Redesigning a minibinder for a phage head-tail connector protein

The target is the phage gp6-like head-tail connector protein from Lactobacillaceae.

Target sequence: MAETVVDPNKIASDLMVELNLDESELPTITSLVNTAISIINRSSDAPEDDTLTIPAIKTLTQATYYDRGLANGMPNGLLMMLAHLQASRGGDNNGK

Starting binder sequence: SSSELRERAERNADRAMKSSRRKLEALIASGEANFSPERKERIFDRMGEFFELLIDAQEKAEQ

A model of the two together, with the target as the first chain:
């Protein structure tokens, strides 16, 4: 069965590998992943299964892990992914 | 304290908002991004909501 719902535990496990983190960091990464999911879902107008949704969640999680609150600004990659996800608002701008 | 943590998170978000605005404007000016003025405005509105959600989530995690 295809999972169209974002799975926080899968994302957290992927990030532990991608960032080469000690397993003691898993609770922190999981918490940040859940936060990132909530933020991306409320900040995106694209379907949850958009190809950029999970990458945006991962990038936001990584960014907040190393730079809490994004004090050094939003990474260019995340900014572009969010902009693209917000461009997916169907019909909202085309009727004007 | 949680009040101090929220105030710090708010200052960080304000700086990140300003930095993100500069980055997007630079990308548009350089031609690396092709956003209409209307889409740009929506991105910044969503960015404000993004940072408010980030602050709320960080405050909740500190409890």

All structures here are computed, and every effect on binding is judged from those predictions rather than measured.

Round one puts lysine in place of the binder's Phe50, and the predicted interaction with the target suffers. From the binder's second helix, Phe50 nestles among the target's Ile39, Leu60, Leu70, Met74 and Leu82. The lysine variant cannot be placed reliably, probably because burying a charge in such a greasy pocket is costly.

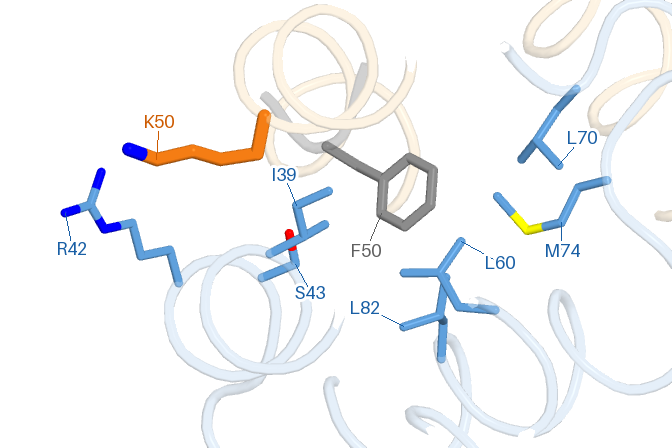
Lysine (orange) in place of Phe50 (gray), with the variant overlaid on the earlier pose and target residues, including Ile39, Leu60 and Met74, in blue. These views use one predicted model apiece and draw its polar contacts as dashes; the description keeps to bonds found in a majority of the models.

In round two, the predicted effect of valine in place of the binder's Phe51 is that binding gets weaker. This neighboring ring rests on the target's Leu70 and Met74, and without it the model finds no convincing arrangement. Valine may be too short to cover that patch, and it is also less comfortable in a helix.

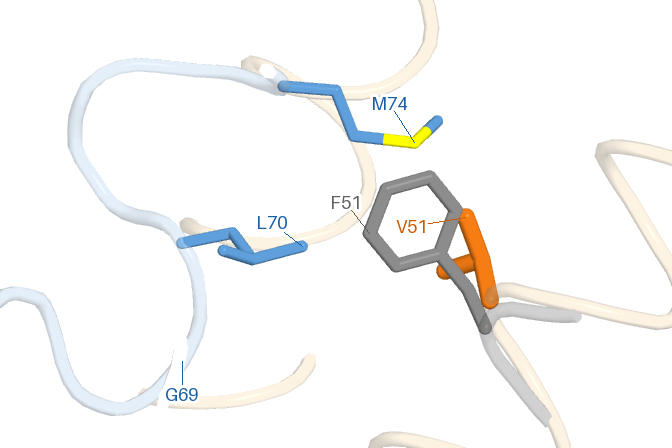
Valine in place of Phe51, with the target's Gly69, Leu70 and Met74.

In round three, the model says methionine in place of Leu27, in the binder's first helix, strengthens the interface. Both side chains lie against the target's Met80, though flexible methionine may fit it more comfortably. Elsewhere, the binder's Gln58 gains a contact with the target's Gly69. This becomes the best design so far, and Met27 is carried forward.

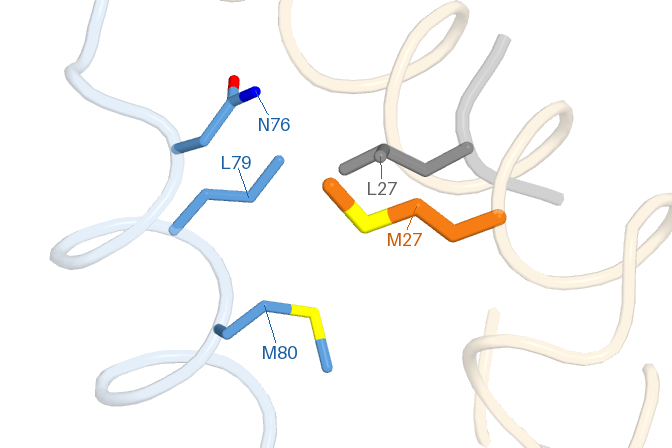
Methionine in place of Leu27, with the target's Asn76, Leu79 and Met80.

Round four tries methionine in place of the binder's Arg46, and the modelled interaction suffers badly. This second-helix arginine forms a salt bridge with the target's Asp45, hydrogen bonds to the target's backbone at Arg42 and Ser44, and leans on its Ser43 and Gln86. Methionine offers neither the charge nor the hydrogen bond donors, which may be why the variant has no dependable placement.

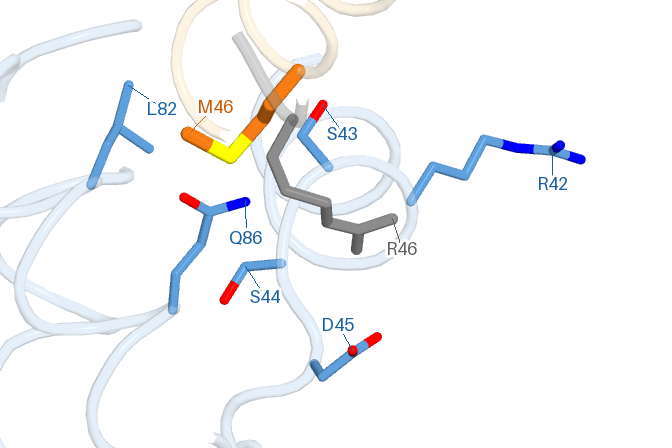
Methionine in place of Arg46, with the target's Arg42, Ser44, Asp45 and Gln86.

In round five, valine in place of the binder's Phe35 is expected to weaken binding. From the loop between the helices, phenylalanine reaches the target's Ala83 and His84. Valine only grazes Ala83, which suggests that reach matters here. The binder's Gln58 also loses touch with the target's Gly69.

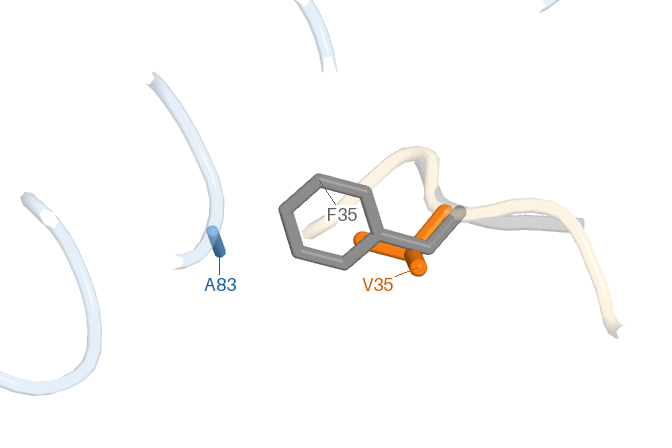
Valine in place of Phe35, with the target's Ala83 and the old binder overlaid on the new pose.

In round six, the model says leucine in place of the binder's Phe50 weakens the interface. The variant's position on the target is uncertain. Since leucine is also hydrophobic, greasiness alone seems insufficient: the target pocket around Ile39, Leu60 and Met74 may need the larger, flat ring to fill it.

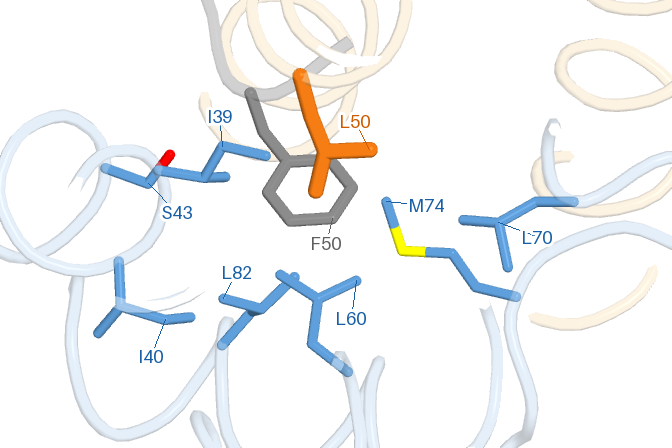
Leucine in place of Phe50, with the target's Ile39, Leu60, Leu70, Met74 and Leu82.

Round seven puts histidine in place of the binder's Leu54, and the predicted interaction suffers. Leucine, on the second helix, sits against the target's Ile39, Gly69 and Leu70. Histidine instead meets the target's Thr64 and Arg68, hydrogen bonding to the latter's backbone. The new bond apparently does not repay the lost nonpolar packing.

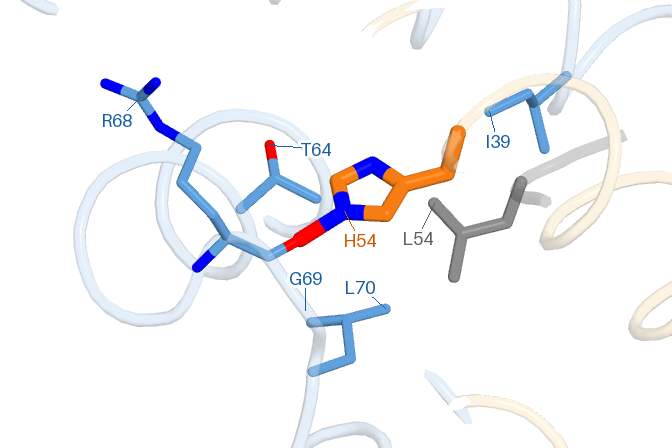
Histidine in place of Leu54, with the target's Ile39, Thr64, Arg68 and Leu70.

In round eight, lysine in place of the binder's Arg46 is predicted to make binding neither stronger nor weaker. Lysine drops the backbone hydrogen bonds but keeps the salt bridge to the target's Asp45 and the contacts with its Ser43 and Gln86. Set beside the methionine result, this points to positive charge as the key feature. The best design so far keeps Arg46.

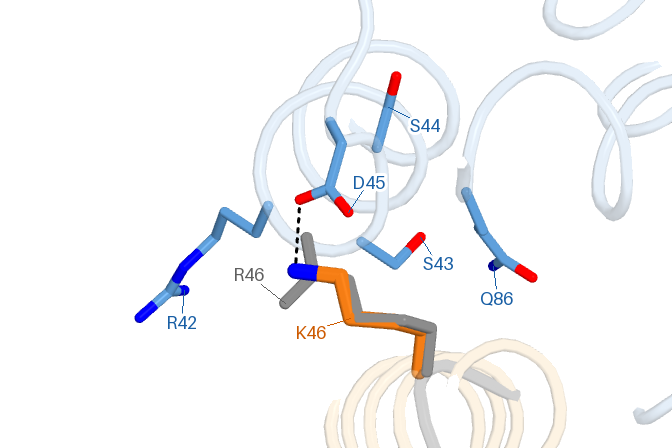
Lysine in place of Arg46, with the target's Ser43, Asp45 and Gln86.

In round nine, the model says histidine in place of the binder's Phe50 weakens the interface. Once again, no trustworthy complex emerges. Histidine has a flat ring, but it is smaller and more polar than phenylalanine, and is probably a poor match for the target's hydrophobic pocket.

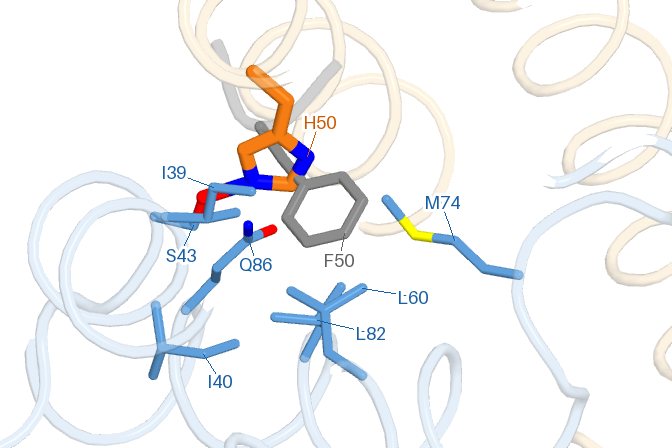
Histidine in place of Phe50, with the target's Ile39, Leu60, Met74 and Leu82.

Round ten tries glutamate in place of Arg39, in the binder's second helix, and the predicted interaction benefits greatly. Arginine touches the target's Ala87 and hydrogen bonds to its backbone, while glutamate keeps only the touch. The binder's Arg42 now takes over that bond, and its Arg46 gains packing against the target's Ser44. Glutamate may help organize these nearby arginines by easing the crowding of positive charge, though its own contact does not explain so large a gain. The best design so far now carries Met27 and Glu39.

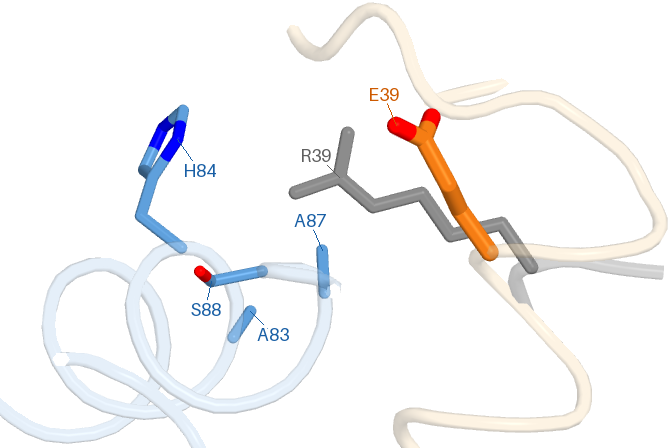
Glutamate in place of Arg39, with the target's Ala83, His84, Ala87 and Ser88.

In round eleven, the expected effect of aspartate in place of the binder's Ser20 is that binding gets weaker. This first-helix serine only brushes the target's Met74 and Leu79, whereas aspartate presses against Leu79. Closer contact is probably unwelcome when it sets a charge against a nonpolar surface.

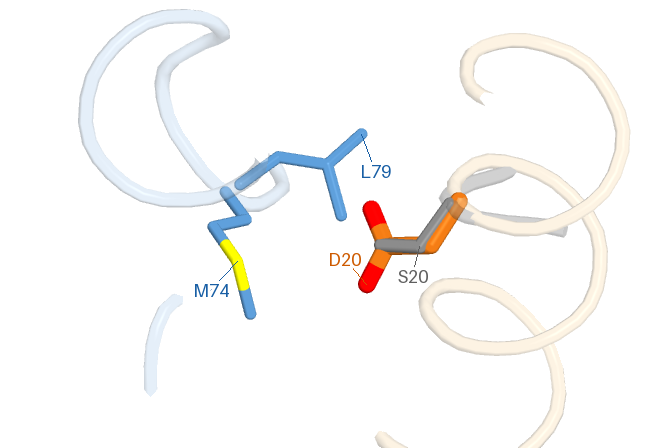
Aspartate in place of Ser20, with the target's Met74 and Leu79.

In round twelve, the model says lysine in place of the binder's Glu49 leaves the interface about as strong as before. Glutamate, on the second helix, skims the target's Arg42 and Ser43. Lysine settles against that serine but brings a like charge near the arginine, and the binder's Arg46 loses its contact with the target's Ser44. The gains and losses may cancel, and Glu49 stays.

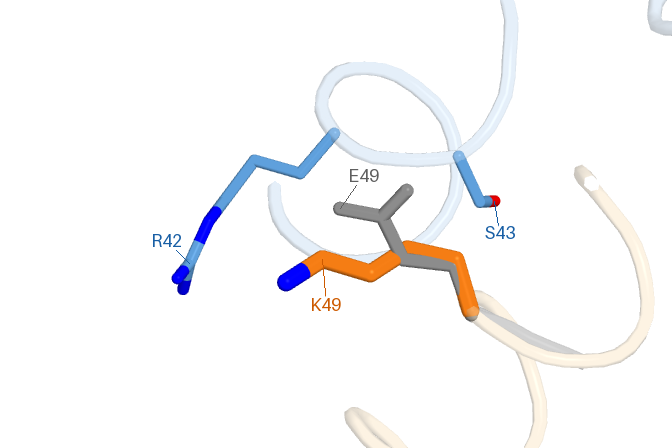
Lysine in place of Glu49, with the target's Arg42 and Ser43.

Round thirteen puts proline in place of the binder's Leu24, and the computed interaction suffers severely. Leucine makes only glancing contact with the target's Leu79, Met80 and Ala83. Proline rests on Leu79, and the binder's Met47 picks up the target's Gln86. However, the binder's Lys23 loses its hydrogen bond to the backbone of target Met74, while its Arg46 and Phe50 part from target Ser44 and Leu70, respectively. Proline lacks the backbone hydrogen that a helix relies on, so it plausibly distorts the first helix and unsettles the wider interface.

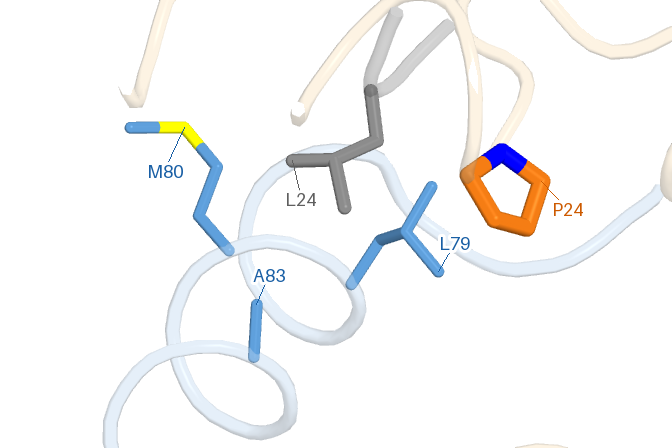
Proline in place of Leu24, with the target's Leu79, Met80 and Ala83.

In round fourteen, phenylalanine in place of the binder's Leu54 is expected to leave binding about the same. The ring keeps leucine's contacts with the target's Gly69 and Leu70 and adds its Ile39 and Thr64. The binder's Met47 gains target Gln86, and its Gln58 trades target Gly69 for a hydrogen bond to the Arg68 backbone, but its Phe50 loses target Leu70. The extra bulk seems to redistribute the packing without improving it, and Leu54 stays.

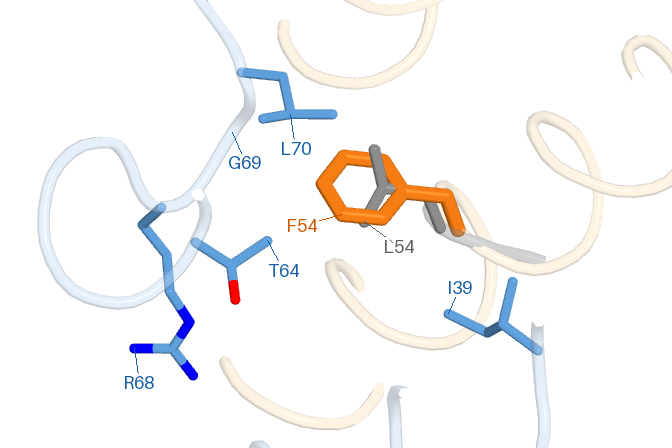
Phenylalanine in place of Leu54, with the target's Ile39, Thr64, Gly69 and Leu70.

In round fifteen, the model says tyrosine in place of the binder's Arg42 weakens the interface. This second-helix arginine hydrogen bonds to the backbone of target Ala87 and lies against target Arg89 despite their like charges. Tyrosine bonds to the target's Asp45 instead and touches its Gln86 and Arg89. The binder's Ala33 and Gln58 gain target Met80 and Arg68, respectively, while its Ile43 loses target Gln86. That loss and the missing backbone bond may outweigh the additions.

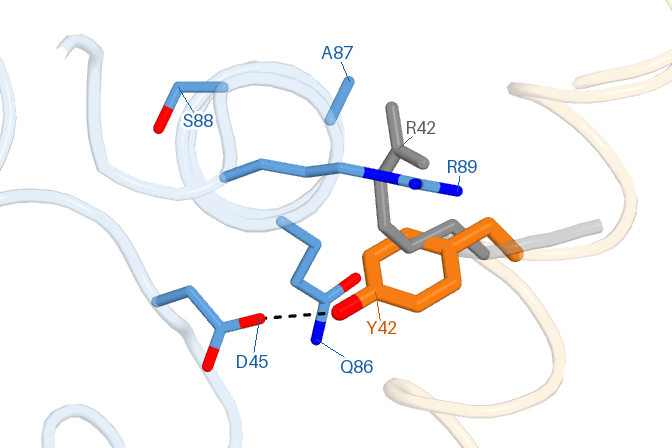
Tyrosine in place of the binder's Arg42, with the target's Asp45, Gln86, Ala87 and Arg89.

Round sixteen tries isoleucine in place of the binder's Ala57, and the predicted interaction suffers. Alanine, late in the second helix, hardly reaches the target's Thr35 and Ile39. Isoleucine engages both, while the binder's Arg46 slips off the target's Ser44. Crowding is possible, but the contacts do not clearly explain the decline.

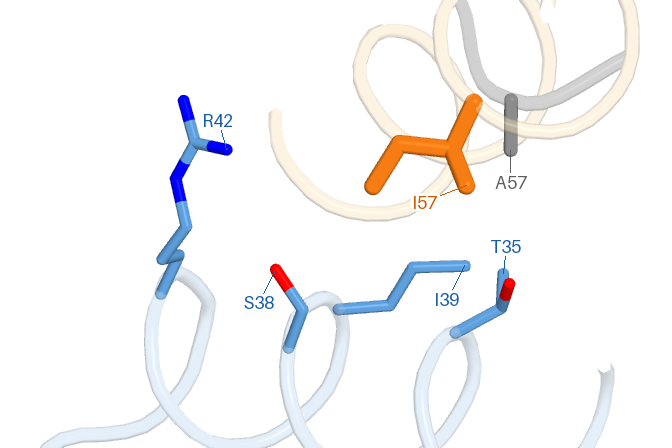
Isoleucine in place of Ala57, with the target's Thr35, Ser38, Ile39 and Arg42.

Round seventeen revisits valine in place of the binder's Phe35, now alongside Glu39, and binding is predicted to get weaker. Here the ring spans the target's Ala83, His84 and Ala87, while valine holds no consistent contact. The binder's Gln58 again loses the target's Gly69. The repeat supports the idea that this loop position needs a large side chain.

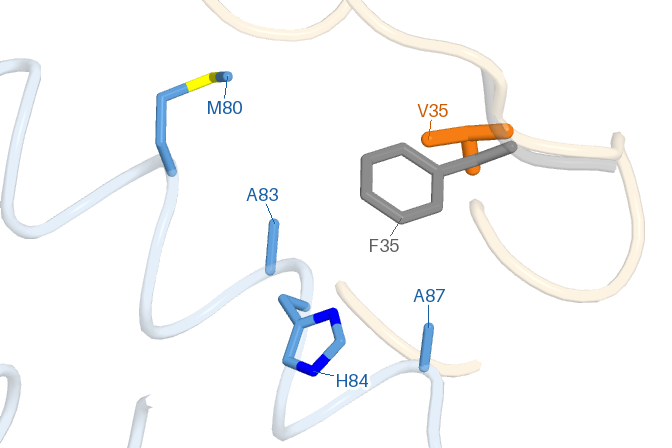
Valine in place of Phe35, with the target's Met80, Ala83, His84 and Ala87.

In round eighteen, the model says valine in place of the binder's Ile43 leaves the interface intact, with no clear gain or loss. From the second helix, either residue touches the target's Ala83, Gln86 and Ala87, so isoleucine's extra carbon appears dispensable. The substitution is not carried forward.

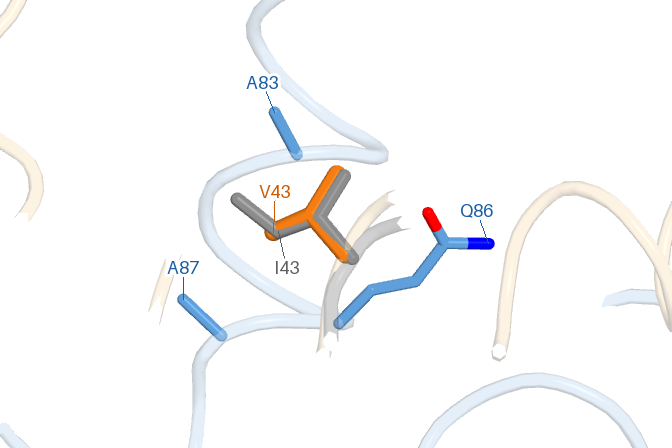
Valine in place of Ile43, with the target's Ala83, Gln86 and Ala87.

The best design overall has methionine in place of Leu27 and glutamate in place of Arg39. Its interface is modelled with confidence and is predicted to be far better than the starting design's.

Final binder sequence: SSSELRERAERNADRAMKSSRRKLEAMIASGEANFSPEEKERIFDRMGEFFELLIDAQEKAEQ

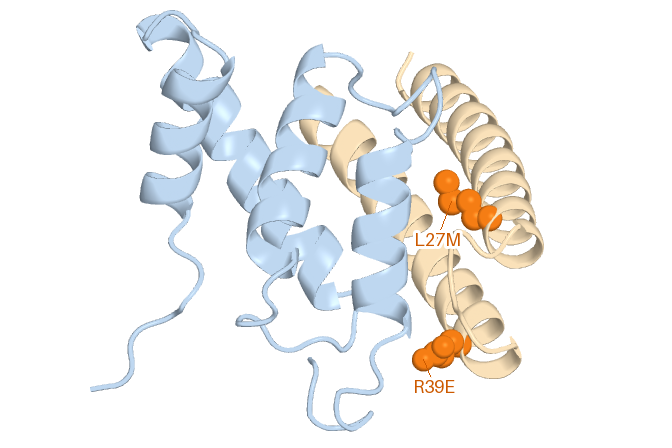
The whole final complex, with the target in pale blue, the binder in pale orange, and the binder's Met27 and Glu39 side chains as orange spheres.

Against this target, the predictions favor a hydrophobic face on the binder's second helix. Phe50 fills the pocket formed by the target's Ile39, Leu60, Leu70, Met74 and Leu82, where lysine, leucine and histidine all fall short. Beside it, binder position 51 prefers phenylalanine to valine, and position 54 accepts leucine or phenylalanine more readily than histidine. Along the target helix bearing Met80, Ala83 and Ala87, the favored binder residues are methionine at 27, a large ring at 35, and isoleucine or valine at 43.

Around that core, the predictions favor a positive charge at binder position 46 to pair with the target's Asp45, arginine at 42 to bond to the backbone of the target's Ala87, and glutamate over arginine at 39. They disfavor proline at binder position 24, aspartate at 20, tyrosine at 42 and isoleucine at 57. Each of these makes new contacts yet lowers predicted binding, so added contact seems worthwhile only when it suits the local chemistry and preserves the interactions already there.